The starting design was a 76-residue helical minibinder against a YqcC family protein from Alteromonadaceae.

Target: MQARYSHYAMLADAVLEIEREMRRLALWTPEGSENVPTAQQLSSTEPFCIDTLHFPQWIQFVLLEKIRVLIEADAELPARSDIAPMAEEYFRPIPLSTDRLVEMIRELDRLITEA

Starting binder: MTYAELLERLRRLTAELEELMLEFLKLYFERQFRYFERKFEEAGGDPEGVPPEVEREIRESVELLERVLARIKASR

Here is the predicted structure of the unmutated complex.
């Protein structure tokens, strides 16, 4: 019980660090922007969100939100998380200095997998 | 590869994410698969009817997922 709350606190911190770094890199979609997906665009059964939901937006609107919901609900986390390999491959051709972001995502993967 | 072949490959690779229990990555690539599947349906199931930009996008997604899966498997 106590160990789980400490672990969730570390996860919440990791989520916030990822948000902070994505904002620094201008990868975070600002609140109120026309680029913020609607709830219908985020639905798993609706296909039209793919055109506007690149990997950074997926991190912001799907991944981090899913983790936050799981933490708040005291729900079981997935057994495995390997998002950092995806981040490395996705960002490789993009001219941004993403090493810190990838390391923060790697820490998130570790925290999820160790839970 | 034709669009139809790329679509089937993406489906198979995404199923590998499920078998590896990589729920979060599966959410990402399932969304992409649904988009590409819809584009194929809009073209009447004709690979040549899919816009070139969409064909490029699915090819890039397949190649990305191939590289990602190779790295994940190598680290395990």
């Amino acid at each position: 019980m106590q160990a789980r709350y400490s672990h969730y606190a570390m996860l919440a911190d990791a989520v916030l660090e990822i948000e902070r770094e994505m904002r620094r890199l201008a990868l975070w979609t600002p609140e109120g922007s026309e680029n913020v997906p609607t709830a219908q665009q985020l639905s798993s059964t609706e296909p039209f969100c793919i055109d506007t939901l690149h990997f950074p937006q997926w991190i912001q609107f799907v991944l981090l939100e899913k983790i936050r919901v799981l933490i708040e609900a005291d729900a079981e986390l997935p057994a495995r998380s390997d998002i950092a390999p995806m981040a490395e491959e996705y960002f490789r051709p993009i001219p941004l200095s993403t090493d810190r972001l990838v390391e923060m995502i790697r820490e998130l993967d570790r925290l999820i997998t160790e839970a | 590869m034709t669009y139809a072949e790329l679509l089937e490959r993406l489906r198979r690779l995404t199923a590998e994410l499920e078998e590896l229990m990589l729920e979060f990555l599966k959410l990402y690539f399932e969304r992409q698969f649904r988009y590409f599947e819809r584009k194929f349906e809009e073209a009447g199931g004709d690979p040549e009817g899919v816009p070139p930009e969409v064909e490029r996008e699915i090819r890039e997604s397949v190649e990305l997922l191939e590289r990602v899966l190779a790295r994940i498997k190598a680290s395990r």

Binder helix 2 laid F24, L25, Y28 and F29 against a hydrophobic target surface that included F55, W58, L63, I83 and M86. Helix 3 ran along the target's P85 to Y90 stretch, with binder R67 and R71 facing its glutamates, while binder L22 and R76 met the target's R80/D82 loop. Every structure and outcome here was computed, and none was measured in an assay. Each variant was built on, and compared with, the best design so far, the incumbent.

## Variant 1: L22I + R76E

Binder L22 rested against target R80 and D82, while R76 formed a salt bridge with D82 but sat near the like-charged R80. The pair was predicted to weaken binding sharply. I22 kept both neighbours and E76 paired with R80, so the contacts did not explain the loss.

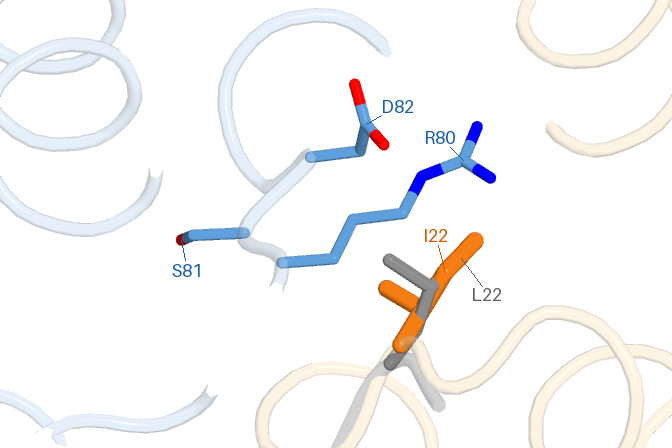
L22I beside target R80, S81 and D82, with the old side chain gray, the new one orange and target residues blue. Each close-up shows one of several predicted models, with close polar atoms joined by dashes; the text follows the consensus of the predictions, so the two can differ.

## Variant 2: M21A + R31P

Binder M21 only grazed target R80; R31, in helix 2, hydrogen-bonded to the target's Q41 backbone and touched L53. This variant was predicted to boost binding and became the incumbent. The new residues made little contact, but binder F24 gained target S81 and L27 gained K66. Proline may have reshaped the helix, though neither mutation was tested alone.

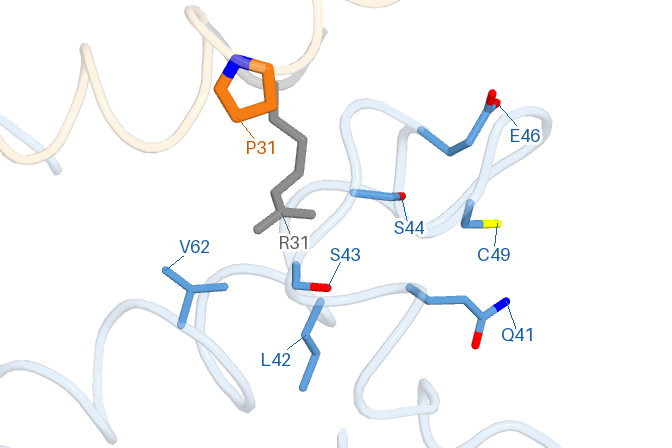
R31P near target Q41, L42, S43 and S44.

## Variant 3: L20Y + V68N

Binder L20 brushed target R80, and V68, in helix 3, sat against target P85, M86 and E89. The changes were expected to hurt badly, and no reliable placement of the binder emerged. Burying a polar amide against proline and methionine was a plausible cause, although Y20 could have contributed.

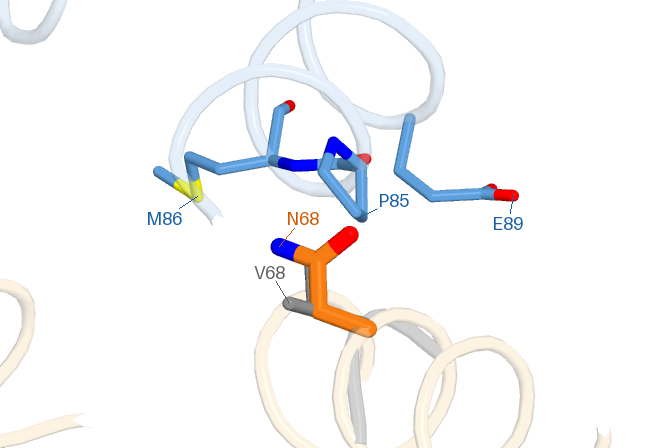
V68N laid onto the earlier pose, beside target P85, M86 and E89.

## Variant 4: L25F + R67I

Both positions had a single target partner: M86 for L25 and E89 for R67. Predicted binding weakened greatly. F25 reached target D82 and I83 as well and I67 still touched E89, but binder L64 lost Y90 and V68 lost E89. The larger ring may have nudged helix 3 away.

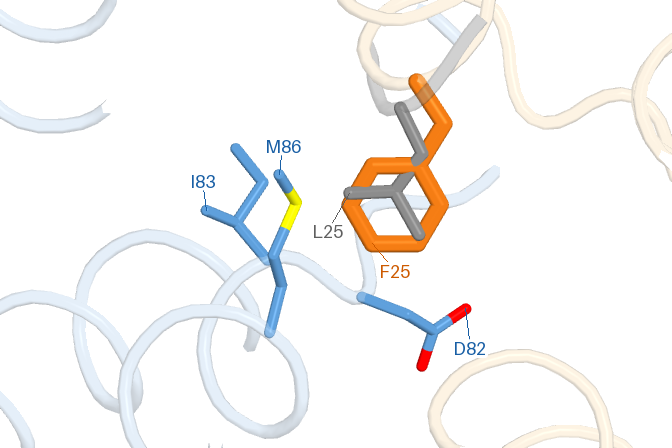
L25F against target D82, I83 and M86.

## Variant 5: L27Y + E57R

Binder L27 leaned on target K66, whereas E57 had no consistent partner. Together the mutations were predicted to diminish binding. Y27 kept K66, and R57 gained a salt bridge to target D51 and a hydrogen bond to the I50 backbone. Exposed polar contacts often earn little because water competes for them, but the loss itself had no clear cause.

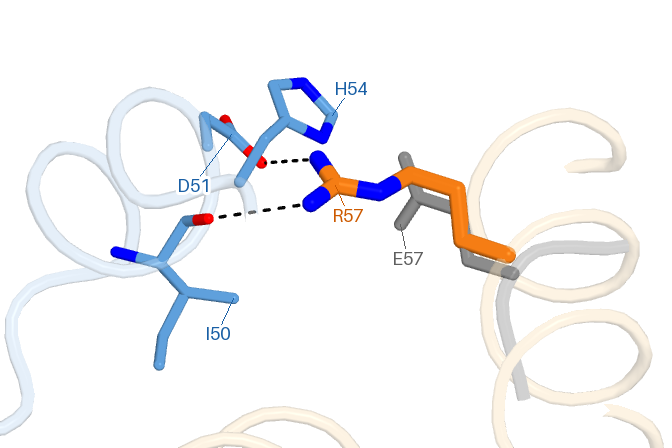
E57R near target I50, D51 and H54.

## Variant 6: F24L + L64F

Binder F24 nestled among target L63, P78, S81, I83 and I112, and L64 covered target M86, E89 and Y90. Predicted binding was essentially unchanged, so the incumbent stayed. L24 retained only L63 and P78, while F64 kept all three partners. Either both changes were tolerated or their effects cancelled.

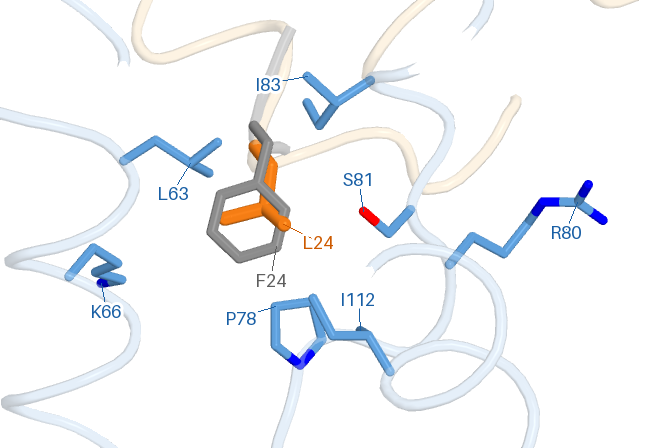
F24L among target L63, P78, S81, I83 and I112.

## Variant 7: L22F + F29L

Binder L22 lay against target R80 and D82, and F29 against target M86. The swap was expected to hurt. F22 lost D82, and L29 scarcely reached M86. Aromatic rings pair well with methionine sulfur, so removing one may have mattered, as may the lost loop contact.

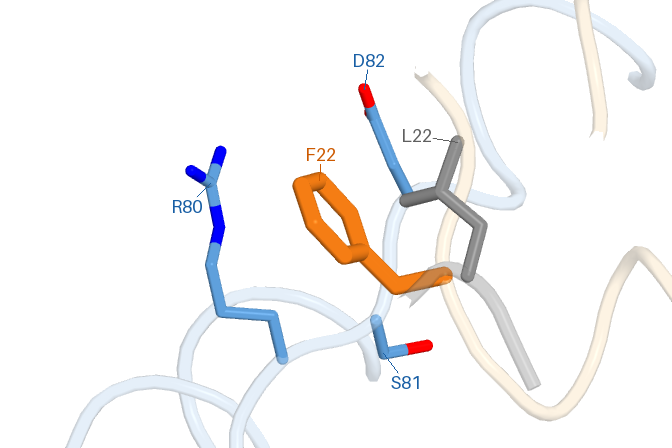
L22F beside target R80, S81 and D82.

## Variant 8: L20R + R67I

Binder L20 sat at the fringe near target R80, while R67 lay along target E89. This combination was predicted to weaken binding. R20 remained marginal and I67 still touched E89, but binder L64 again lost Y90. That loss accompanied both R67I variants, hinting that isoleucine disturbed the seating of helix 3.

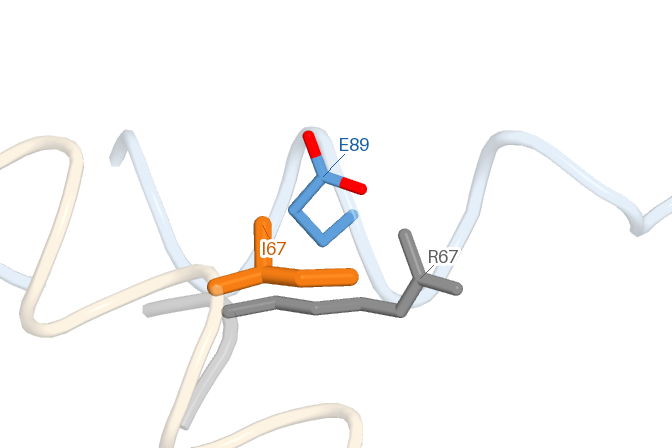
R67I next to target E89.

## Variant 9: L20Y + R67E

The same two binder positions changed, L20 by target R80 and R67 by target E89. Modelled binding diminished. Y20 hardly engaged R80, and E67 put a negative charge beside E89, a likely repulsion. Since this complex kept a pose with Y20, V68N became the stronger suspect in variant 3.

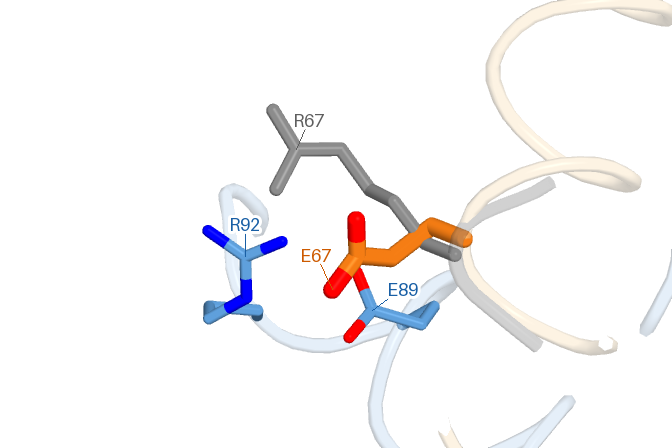
R67E near target E89 and R92.

## Variant 10: R71N + R76E

Binder R71 formed salt bridges with target E88 and E89 but lay close to target R92; R76 likewise paired with target D82 while crowding R80. The pair was predicted to strengthen binding and was carried forward. N71 hydrogen-bonded to both glutamates and kept contact with P85, and E76 formed a salt bridge with R80. Relief of two repulsions probably helped. The result also pointed suspicion at L22I in variant 1, though the background differed.

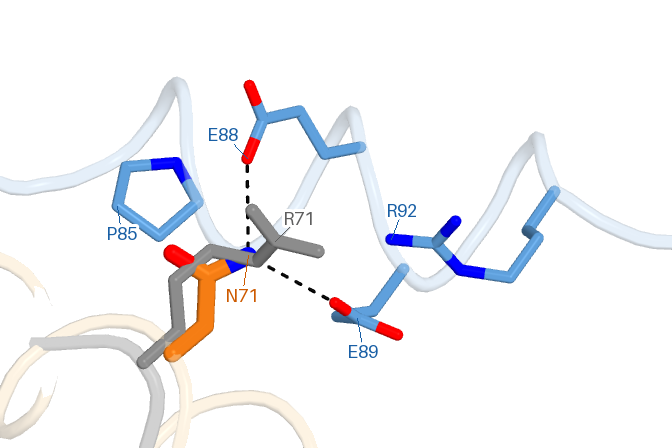
R71N among target P85, E88, E89 and R92.

## Variant 11: L27P + I72M

By now binder L27 touched target W58, V62 and K66, while I72 sat against target D82 and P85. These mutations were expected to hurt. M72 kept both partners, but P27 only skimmed W58. Lost hydrophobic contact, perhaps with helix distortion, was the likelier explanation.

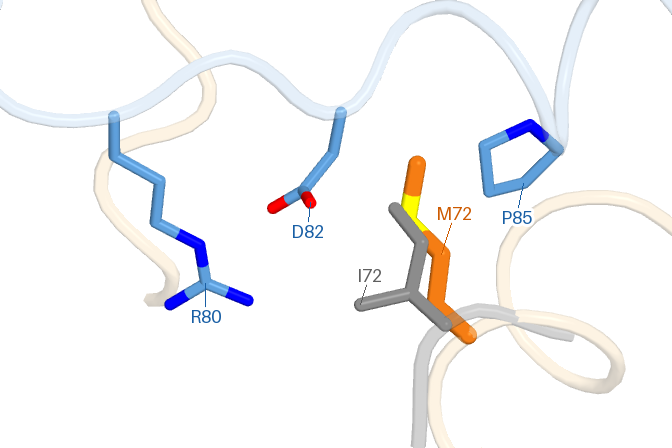
I72M near target R80, D82 and P85.

## Variant 12: F29H + E76D

Binder F29 lay on target M86, and E76 paired with target R80. The prediction was for weaker binding. Both contacts survived, leaving no obvious cause. Histidine is a more polar partner for methionine, and the shorter aspartate may have made a poorer salt bridge.

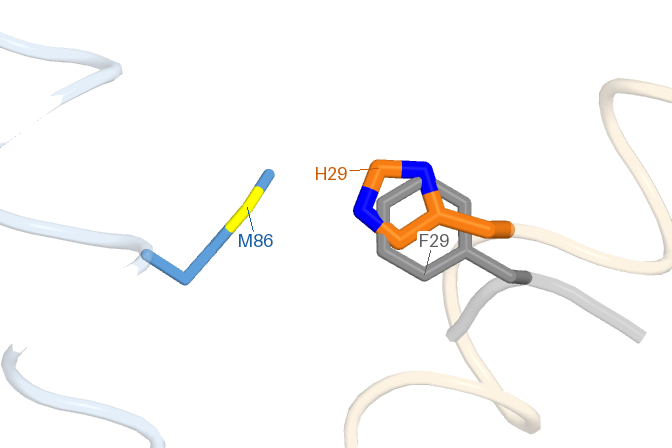
F29H against target M86.

## Variant 13: Y28G + E57K

Binder Y28 spanned target F55, W58 and M86, and E57 touched target I50. The variant was predicted to diminish binding. G28 kept only a trace of contact with W58, and K57 merely brushed target D51, T52 and L53. Glycine probably left a gap in the aromatic cluster, and it also tends to destabilize helices.

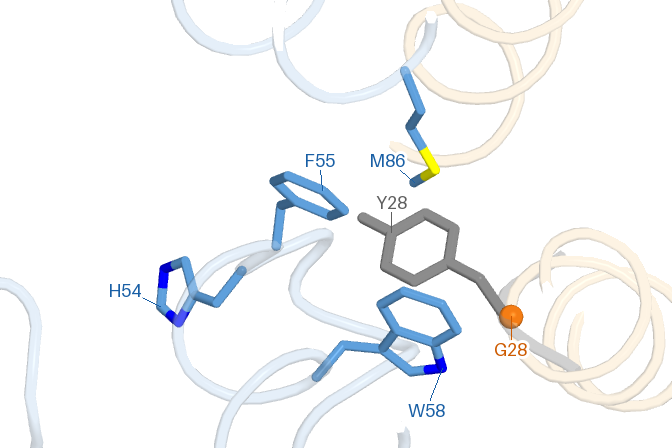
Y28G facing target H54, F55, W58 and M86.

## Variant 14: L20I + F24M

Binder L20 was peripheral, near target R80, whereas F24 contacted target L63, K66, P78, S81, I83 and I112. Binding was predicted to weaken. I20 stayed peripheral, and M24 held only K66, P78 and I83. Leucine had also shed contacts here without a net cost, so methionine's flexibility, or I20, may have mattered more than size.

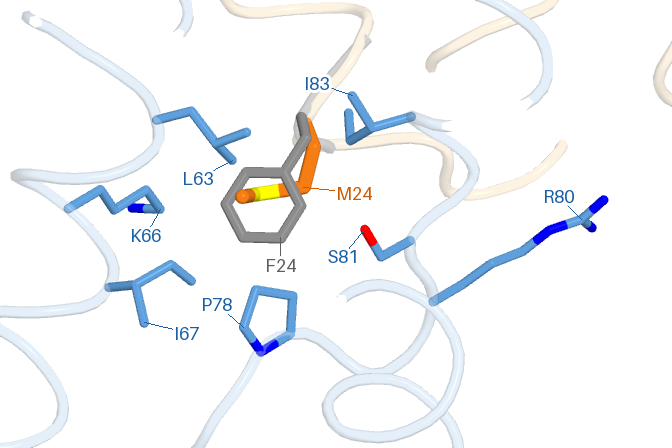
F24M among target L63, K66, P78 and I83.

## Variant 15: Y28W + R38F

Binder Y28 covered target F55, W58 and M86, while R38 just reached target P47. The two aromatic replacements were expected to hurt. W28 added target H54 and F38 settled against P47, but binder L27 lost V62. The bulkier rings may have shifted helix 2.

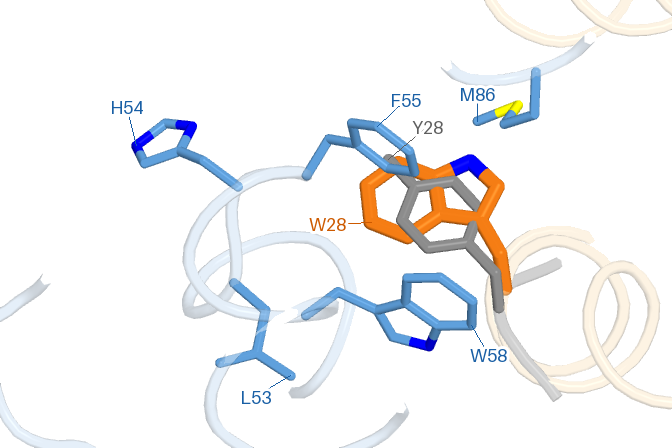
Y28W beside target H54, F55, W58 and M86.

## Variant 16: F24L + R34A

Binder F24 occupied the pocket around target L63 and I83, and R34 had no lasting target contact. Predicted binding stayed about level, and the incumbent remained. L24 kept every partner except I112, and A34 made no steady contact either. This second neutral result suggested that leucine could stand in at position 24.

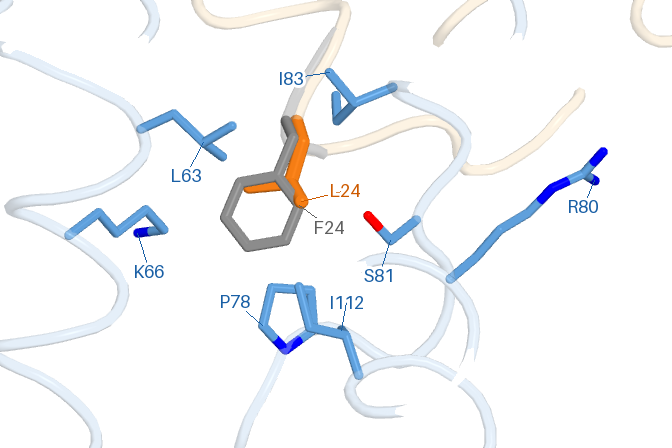
F24L among target L63, K66, P78, S81 and I83.

## Variant 17: L22Q + L64F

Binder L22 abutted the charged target residues R80 and D82, and L64 lay over target M86, E89 and Y90. This pair was predicted to boost binding and became the incumbent. Q22 hydrogen-bonded to D82, F64 kept its three partners, and binder F24 gained target I67 and L70. An amide plausibly suited the charged loop better than leucine. L64F had brought no net gain in variant 6, which tentatively favored Q22 as the cause.

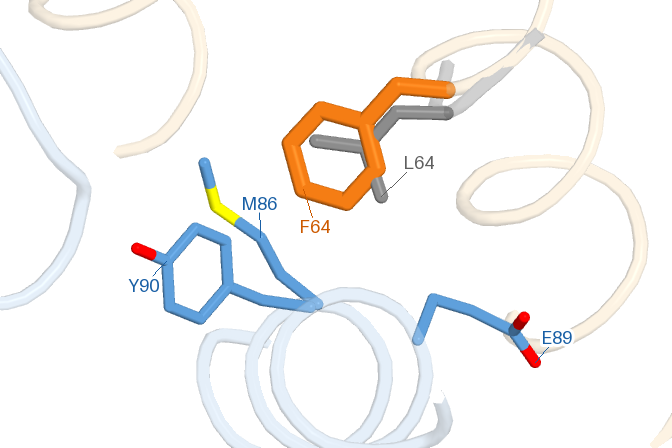
L64F against target M86, E89 and Y90.

## Variant 18: P31Y + Y35W

Binder P31 lightly touched target T45 and P47, and Y35 rested on P47. The changes were predicted to weaken binding severely. Y31 reached target V62 and hydrogen-bonded to the L42 backbone, while W35 moved to I50. Meanwhile binder F24 lost L70, L27 lost W58, and R38 lost its salt bridge to target E46. Added bulk at the edge may have unseated the core.

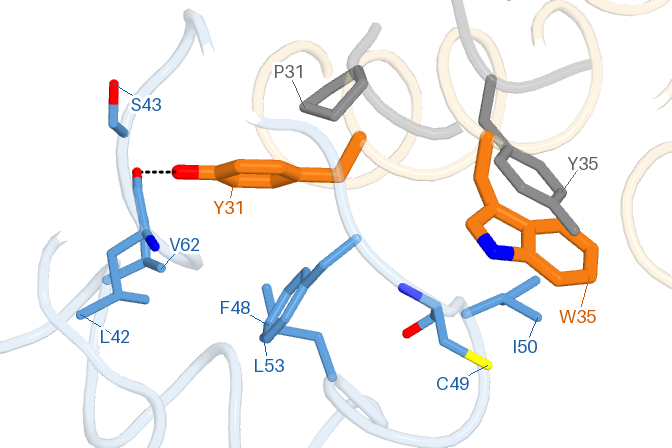
P31Y and Y35W near target L42, I50 and V62.

## Variant 19: R67F + I72L

Binder R67 formed a salt bridge with target E89, and I72 sat against target D82 and P85. These mutations were expected to hurt greatly. The binder adopted a different pose, with F67 against target L27, N35, H54, P56 and Q57, and L72 against target A26. Trading a charged partner for an exposed aromatic ring may have undermined the original arrangement.

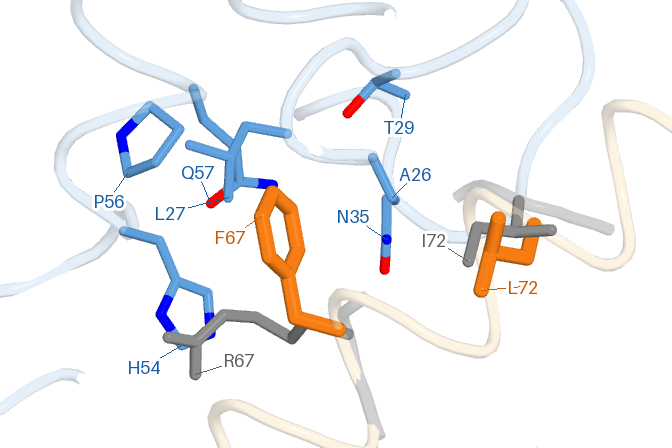
R67F and I72L near target A26, L27, N35 and H54, with the old binder laid onto the new pose.

## What the predictions favor

The best design was variant 17, carrying M21A + L22Q + R31P + L64F + R71N + R76E. It had a confidently modelled interface and was predicted to bind far better than the start.

Final binder: MTYAELLERLRRLTAELEELAQEFLKLYFEPQFRYFERKFEEAGGDPEGVPPEVEREIRESVEFLERVLANIKASE

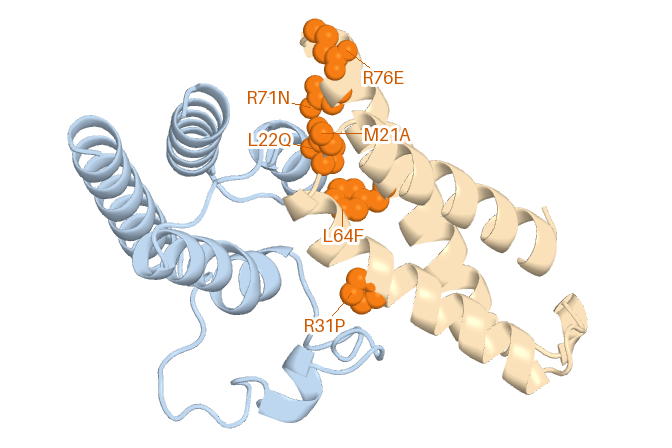
The final complex, with the target pale blue, the binder pale orange and the mutated side chains as orange spheres.

Mutations always came in pairs, so single-position preferences are inferences. The predictions favored a snug hydrophobic core: binder F24 (or leucine) in the target's L63/I83 pocket, L27 against W58 and V62, and Y28 across F55 and W58. Around target M86 they favored binder L25, F29, V68 and phenylalanine or leucine at 64, with I72 beside target P85.

At the rim, they favored polar side chains matched to the local charges: binder Q22 for target D82, E76 for R80, R67 for E89, and neutral N71 where E88 and E89 adjoin R92.

They argued against like charges side by side, replacing binder R67, polar residues at 29 or 68, stripping the side chains at 27 or 28, and extra bulk at 25, 28, 31 or 35, even when it added contacts.